# Sequence edits to a minibinder against a Clostridiaceae HD domain-containing protein

The target was an HD domain-containing protein from Clostridiaceae.

Target sequence: MERVNYILNSPKYKAYLSQIEACEADRIYCKHDLKHFLDVARIAYIMVLEEHIQISKEVVYATAILHDIGRFKQYEDGTPHNEASYDIAKALLKEANFDEVESDKVLNAILNHRNDKQSGFDYILYKSDKISRDCYACKATLTCNWNEEKRNYNIKY

Starting minibinder sequence: MSFEEMKREVREELEDALRELRRSPNWDPKKERALQKFLKELDTLEDDEELDDLAFIVRRMRRAAA

This is the structural model for those sequences.
């Protein structure tokens, strides 16, 4: 986990997290913070292990902590957050010595994490993002517009 | 509030955001293209989570343009 911790402790990554937090200060539910990113990482890695997918723990965690890191850019100028996250992740992965094969796995999953028609690891990231939200303890349950069937009232991982 | 009622409200916010941007000293063709793209995407949007997220994005872009 050395390379993942390198990214987490970098001044750039901390600054991006702070910018998202500032932009989302009045967001009531489904915030995009480090707690969410780590929940996605843990769920995704459990799924990877259960489905016997050959992907390293560092690649899974790097993907999760980077997948929405570009959200502040979308709030600023409307750039799709998966594209902004891709650009930021590409630079940080290089700085943390992820190789080209590892980086391609991370970057492809980031670009596709909102697409339910993916398979393999890309689908696992998509699904983990969806099921990581804890709706049964959510303070905004009564005002939430999510379809009742999509809400996460039960623990799955 | 129904999904279609929310859709109408988000469309109105997008149209207001676009009018405000066009009059703003902070006008930016990238921001205008993004808002126009959101209007087109809204027509076929069927996911309530995506609609809630879009509404929040639009509100944040309006604040940044002020």
């Amino acid at each position: 986990m050395e390379r993942v911790n390198y990214i987490l402790n970098s001044p750039k990554y901390k600054a991006y997290l702070s910018q998202i937090e500032a932009c989302e200060a009045d967001r009531i539910y489904c915030k995009h913070d480090l707690k969410h990113f780590l929940d996605v990482a843990r769920i995704a890695y459990i799924m990877v292990l259960e489905e016997h997918i050959q992907i390293s723990k560092e690649v899974v965690y790097a993907t999760a902590i980077l997948h929405d890191i570009g959200r502040f850019k979308q709030y600023e100028d409307g750039t799709p957050h998966n594209e902004a996250s891709y650009d930021i992740a590409k630079a940080l992965l290089k700085e943390a010595n992820f190789d080209e094969v590892e980086s391609d796995k991370v970057l492809n999953a980031i670009l596709n994490h909102r697409n339910d028609k993916q398979s393999g690891f890309d689908y696992i990231l998509y699904k983990s993002d969806k099921i990581s939200r804890d709706c049964y303890a959510c303070k905004a349950t009564l005002t939430c517009n999510w379809n009742e069937e999509k809400r996460n009232y039960n623990i799955k991982y | 509030m129904s999904f279609e009622e929310m859709k109408r409200e988000v469309r109105e916010e997008l149209e207001d955001a676009l009018r405000e941007l066009r009059r703003s000293p902070n006008w930016d063709p990238k921001k205008e293209r993004a808002l126009q793209k959101f209007l087109k995407e809204l027509d076929t949007l069927e996911d309530d989570e995506e609609l809630d997220d879009l509404a929040f994005i639009v509100r944040r872009m309006r604040r940044a343009a002020a």

All structures and effects on binding described here came from computational prediction, not from experiment.

1. The first round applied K37Y/E49P/R60A to the starting sequence. Binder Lys37 had grazed target Pro80, Glu49 had paired with target Lys130 and rested against Trp146, and Arg60 had contacted target Cys23 and Tyr75. The combination was predicted to weaken binding and was dropped. No reliable pose emerged; proline may have disturbed the third helix, but the edits could not be separated.

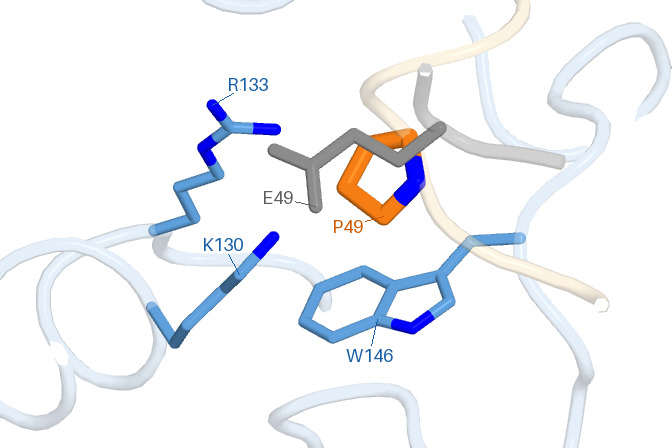
E49P beside target Lys130, Arg133 and Trp146, with the old side chain gray, the new one orange and target residues blue. Each close-up shows one of several predicted models, with close polar atoms joined by dashes; only those that persist from model to model count as bonds in the text.

2. K30R/D48E/F56I altered a lysine bonded to target Asp77 and Thr79, an aspartate against the target's Asn145–Asn147 loop, and a phenylalanine lying on target Glu24, Arg27 and Tyr75. This variant was a poorer predicted binder. Its placement was uncertain, leaving loss of the aromatic ring as only one possible cause.

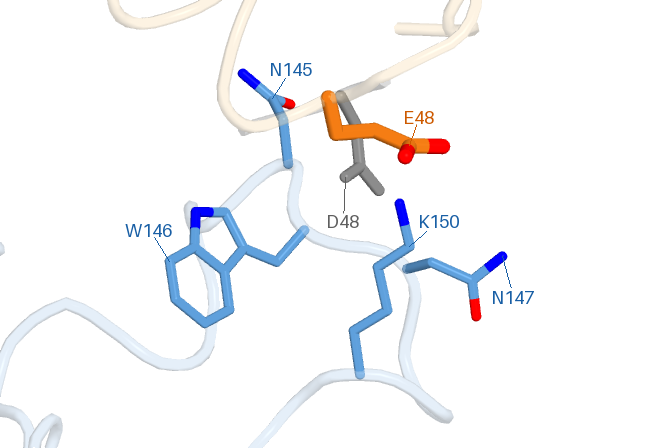
D48E, laid onto the earlier pose, with target Asn145, Trp146, Asn147 and Lys150.

3. F38L replaced a second-helix ring that brushed target Gln74 and Gly78. The edit was predicted to be harmless, but offered no gain and was not kept. Leucine still grazed Gln74, and the packing lost elsewhere, on target Asp77 and Asn145, apparently mattered little.

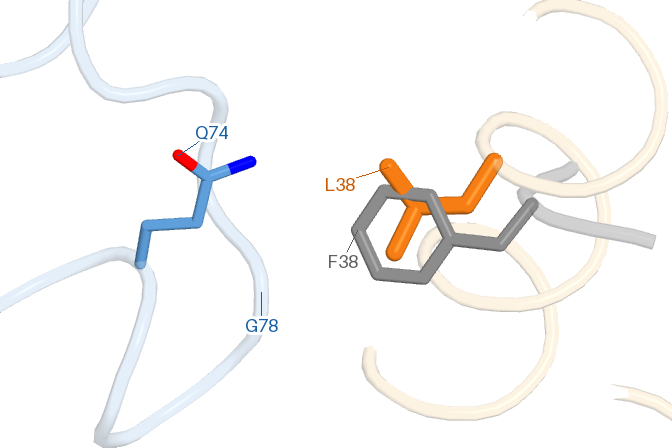
F38L with target Gln74 and Gly78.

4. A64L enlarged a residue near the end of the third helix, lightly touching target Tyr75 and Glu76. The predicted effect was neutral, and the parent sequence stood. Leucine made the same marginal contacts, suggesting that its extra bulk found nothing to fill.

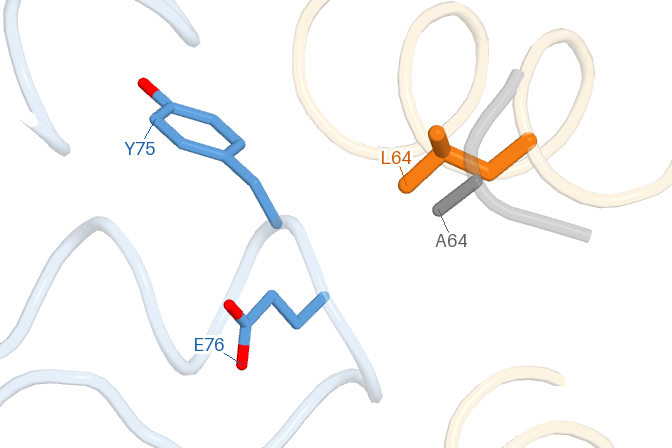
A64L with target Tyr75 and Glu76.

5. D52A removed a third-helix carboxylate hydrogen-bonded to target Asn145. Predicted binding was essentially unchanged, and aspartate stayed. Alanine made no persistent contact, so the bond was probably worth little, as is common where water competes for polar groups.

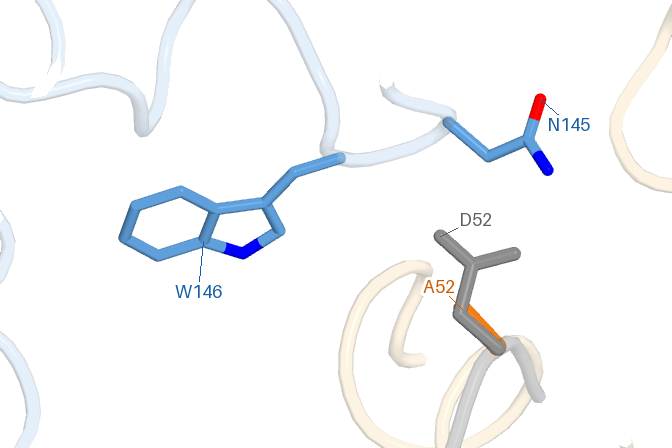
D52A with target Asn145 and Trp146.

6. In E49D/E50D/F56M, the replaced residues were the glutamate paired with target Lys130, a glutamate skimming target Arg114, and the ring against target Glu24, Arg27 and Tyr75. Together the edits were predicted to be harmful. The binder could not be placed with confidence, although a second setback involving Phe56 cast suspicion on that position.

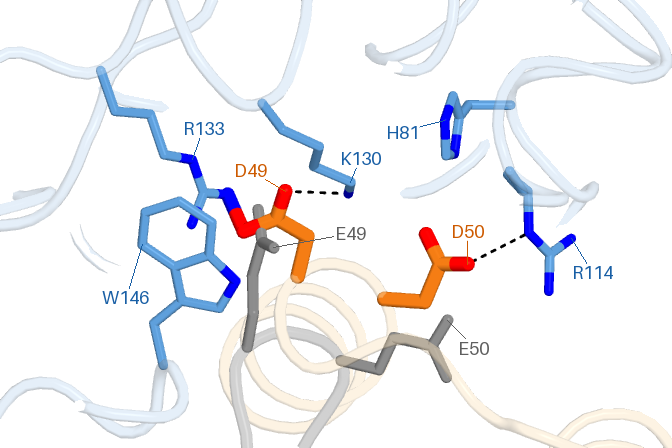
E49D/E50D with target His81, Arg114, Lys130, Arg133 and Trp146.

7. D48Y put a ring where aspartate had lain along target Asn145, Trp146 and Asn147. It was predicted neither to strengthen nor to weaken binding and was not adopted. Tyrosine covered the same loop without aspartate's hydrogen bond to the Asn147 backbone, implying a tolerant position.

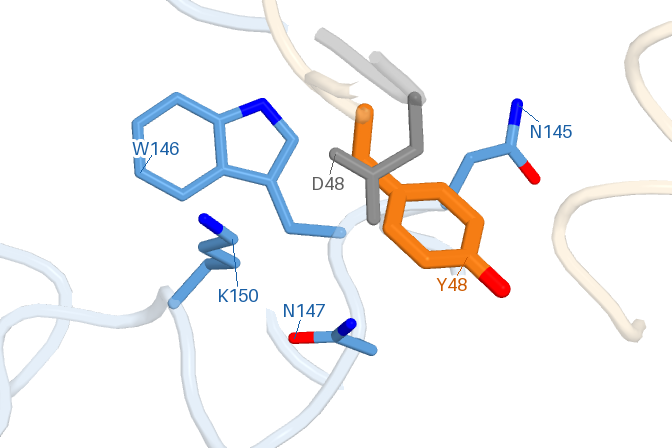
D48Y with target Asn145, Trp146, Asn147 and Lys150.

8. F56G/I57V/R63Q changed the third helix where Phe56 and Ile57 met target Tyr75 and Arg63 formed a salt bridge with target Asp26. The predicted effect was negative. No dependable pose was obtained, but reduced nonpolar surface, glycine's flexibility and the lost charge could each have contributed.

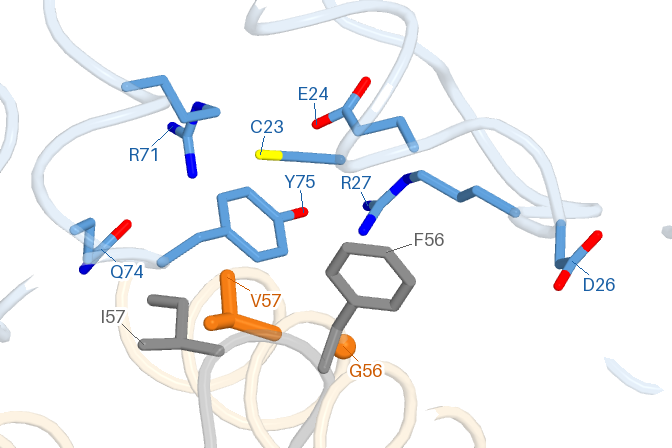
F56G/I57V with target residues including Glu24, Arg27, Gln74 and Tyr75.

9. K31A/D48E/E49D trimmed a lysine touching target Asp77 and swapped the acids facing target Trp146 and Lys130. The variant was a comparable predicted binder, leaving the parent sequence in place. Ala31 still touched target Asp77, Glu48 stayed on the target loop, and Asp49 paired with target Lys130 and Arg133. Either acid length thus seemed acceptable, pointing further toward binder Phe56 in rounds 2 and 6.

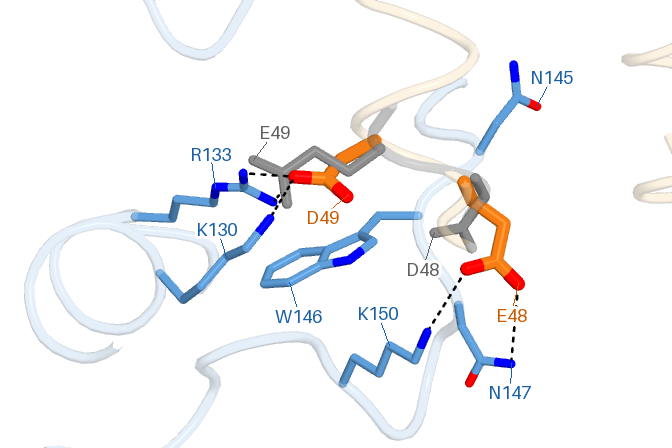
D48E/E49D with target residues including Lys130, Arg133 and Trp146.

10. E20I/K30A/E49D altered a first-helix glutamate without steady contacts, the lysine bonded to target Asp77 and Thr79, and the partner of target Lys130. Predicted binding held level, and none was retained. Ile20 found no partner and Ala30 only grazed target Asp77, while Asp49 kept the salt bridge and hydrogen-bonded to target Trp146. The bonds of binder Lys30 appeared dispensable or compensated.

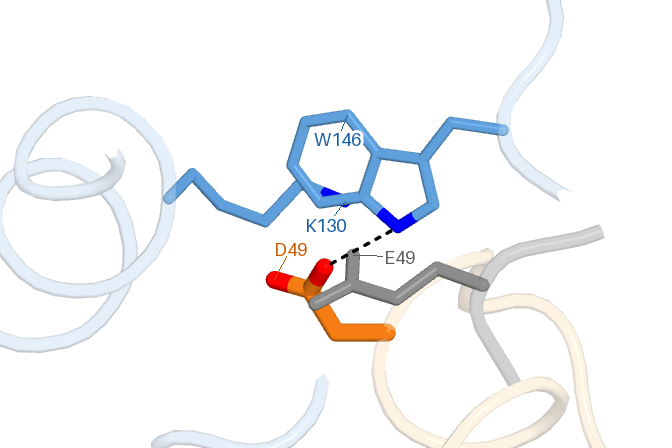
E49D with target Lys130 and Trp146.

11. K7R/K37R/E41Q involved the first two helices, where Lys37 had brushed target Pro80 and the other two residues lacked steady contacts. The set was predicted to strengthen binding and became the parent sequence. In a shifted pose, Arg37 formed a salt bridge and a backbone hydrogen bond with target Asp77, and Gln41 bonded to the backbone of target Gly78. Binder Arg7 remained unengaged, Lys30 lost its bonds, and Glu46 paired with target Lys117. The new hold on Asp77 and Gly78 plausibly helped, though no edit was isolated.

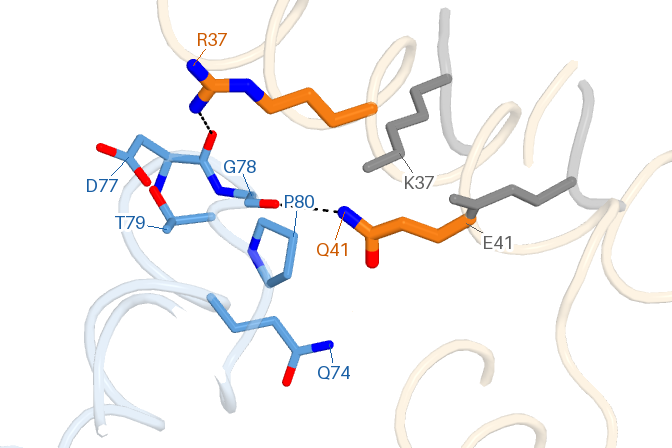
K37R/E41Q with target Gln74, Asp77, Gly78, Thr79 and Pro80.

12. E50Y/I57V/R63L replaced a glutamate now resting on target His81, the isoleucine against target Gln74 and Tyr75, and the arginine paired with target Asp26. The result was a far poorer predicted binder, with no trustworthy pose. As in round 8, Ile57 was shortened and Arg63 neutralized, so either might matter, as might the added bulk at position 50.

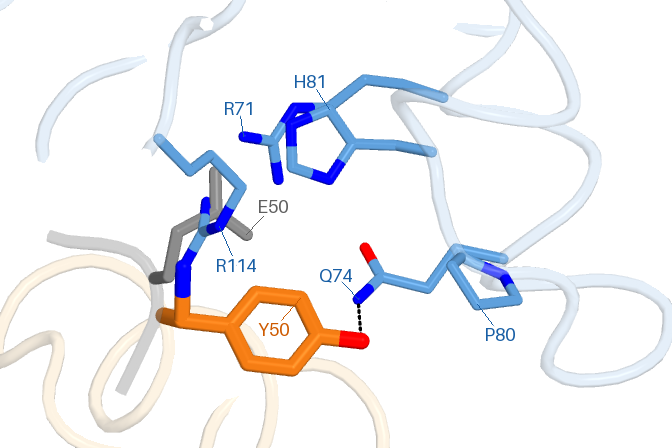
E50Y with target Arg71, Gln74, Pro80, His81 and Arg114.

13. E46D/R59V/R60K changed the loop glutamate paired with target Lys117, an unengaged arginine, and the arginine bonded to the backbone of target Cys23. The predicted effect was negative, and the set was discarded. Lys60 kept that bond and reached target Asp26 and Tyr75, but Asp46 and Val59 had no steady partners. The pose shifted and binder Arg37 lost its hydrogen bond to target Asp77, so the cost may have been spread across the interface.

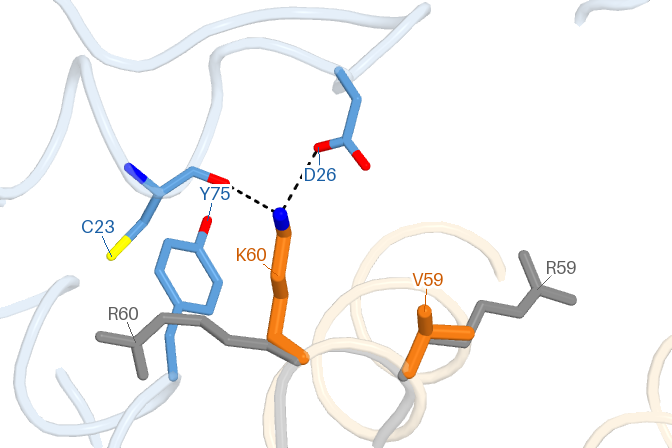
R59V/R60K, with the old binder laid onto the new pose, beside target Cys23, Asp26 and Tyr75.

14. Before D48E/E49D/M61Y, both acids lay against target Trp146, Asp48 pairing with target Lys150 and Glu49 with target Lys130 and Arg133, while Met61 had no steady contact. The edits were predicted to be helpful and were carried forward. Glu48 bonded to the backbone of target Asn147, Asp49 retained target Lys130, and Tyr61 bonded to the backbone of target Tyr75. The acid swap had belonged to a neutral set in round 9, but the different background prevented crediting tyrosine alone.

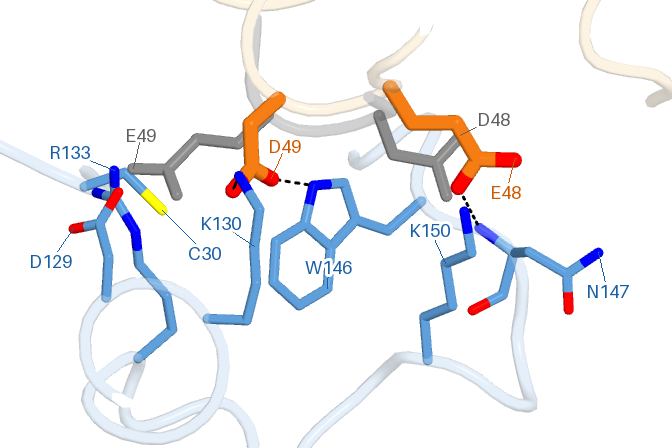
D48E/E49D with target residues including Lys130, Trp146, Asn147 and Lys150.

15. F56D exchanged the ring lying on target Asp26, Arg27 and Tyr75 for a carboxylate. It was predicted to weaken binding greatly and was rejected. Asp56 formed a salt bridge with target Arg27, but the ring's packing vanished, as did that of binder Arg60 on target Cys23. An ion pair apparently could not replace a broad nonpolar surface.

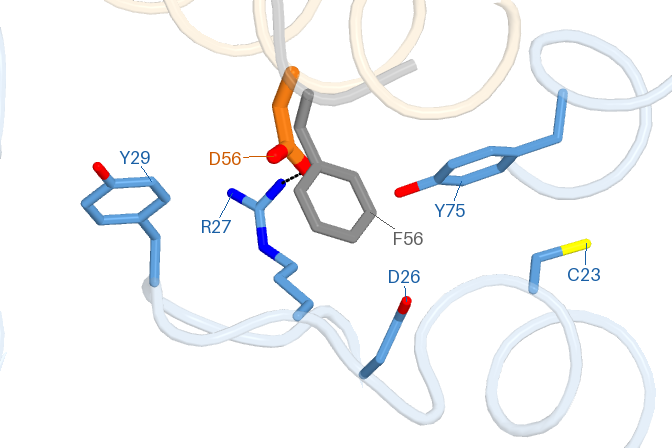
F56D with target Cys23, Asp26, Arg27, Tyr29 and Tyr75.

16. L45A shortened a binder loop residue that only skimmed target Arg114. The variant was a far better predicted binder and became the parent sequence. Ala45 made no steady contact; binder Glu48 traded target Asn147 for a salt bridge with Lys150, and binder Glu46 lost target Lys117. These contacts did not explain so large a gain, though the loop may have settled differently.

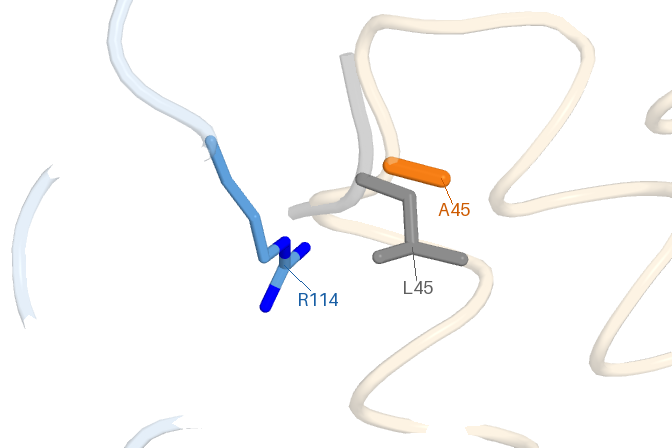
L45A with target Arg114.

17. F56V substituted a small, branched hydrophobic residue for the ring spanning target Glu24, Asp26, Arg27 and Tyr75. The edit was predicted to be harmful, and phenylalanine stayed. Valine reached only Arg27, suggesting that the site required breadth as well as hydrophobicity.

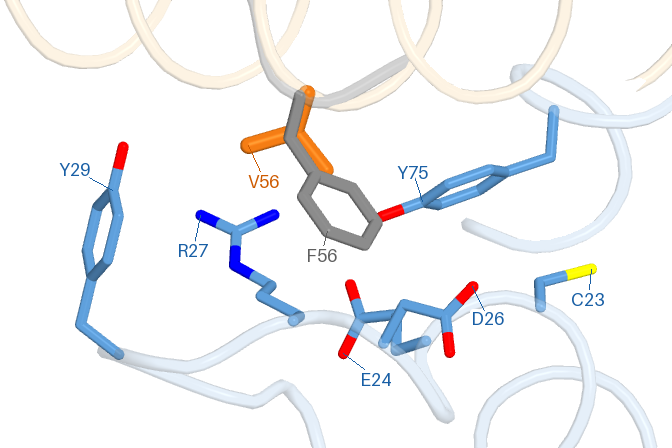
F56V with target residues including Glu24, Asp26, Arg27 and Tyr75.

The best design, from round 16, carried K7R/K37R/E41Q/L45A/D48E/E49D/M61Y. It was a far better predicted binder than the starting sequence, with a confidently modelled interface.

Final sequence: MSFEEMRREVREELEDALRELRRSPNWDPKKERALQRFLKQLDTAEDEDELDDLAFIVRRYRRAAA

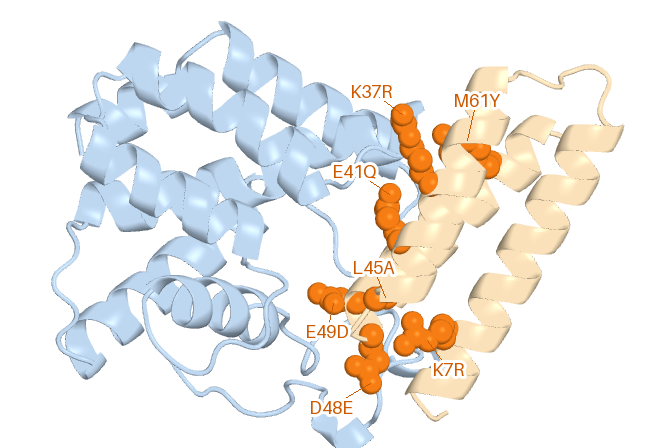
The final complex, with the target pale blue, the binder pale orange and side chains differing from the start as orange spheres.

The predictions favored a broad aromatic side chain at binder position 56, lying across target Arg27 and Tyr75. Beside it, Ile57 packed against target Gln74 and Tyr75, Arg60 bonded to target Cys23, and Arg63 paired with target Asp26, though none of these three was edited alone. Acids suited the target's basic patch: binder Asp47 and Asp49 met Lys130, Glu48 met Lys150, Glu50 met Arg114, and the unedited Asp53 met Arg27 and Arg71. Hydrogen-bond donors at binder positions 37, 41 and 61, facing the target backbone from Tyr75 to Gly78, were favored within combinations, and alanine was favored over leucine at position 45 by itself. Binder positions 38, 48, 52 and 64 tolerated the single edits tried. The predictions argued most clearly against a small or acidic residue at position 56, and more tentatively against proline at 49 or shortening Ile57 while removing the charge of Arg63.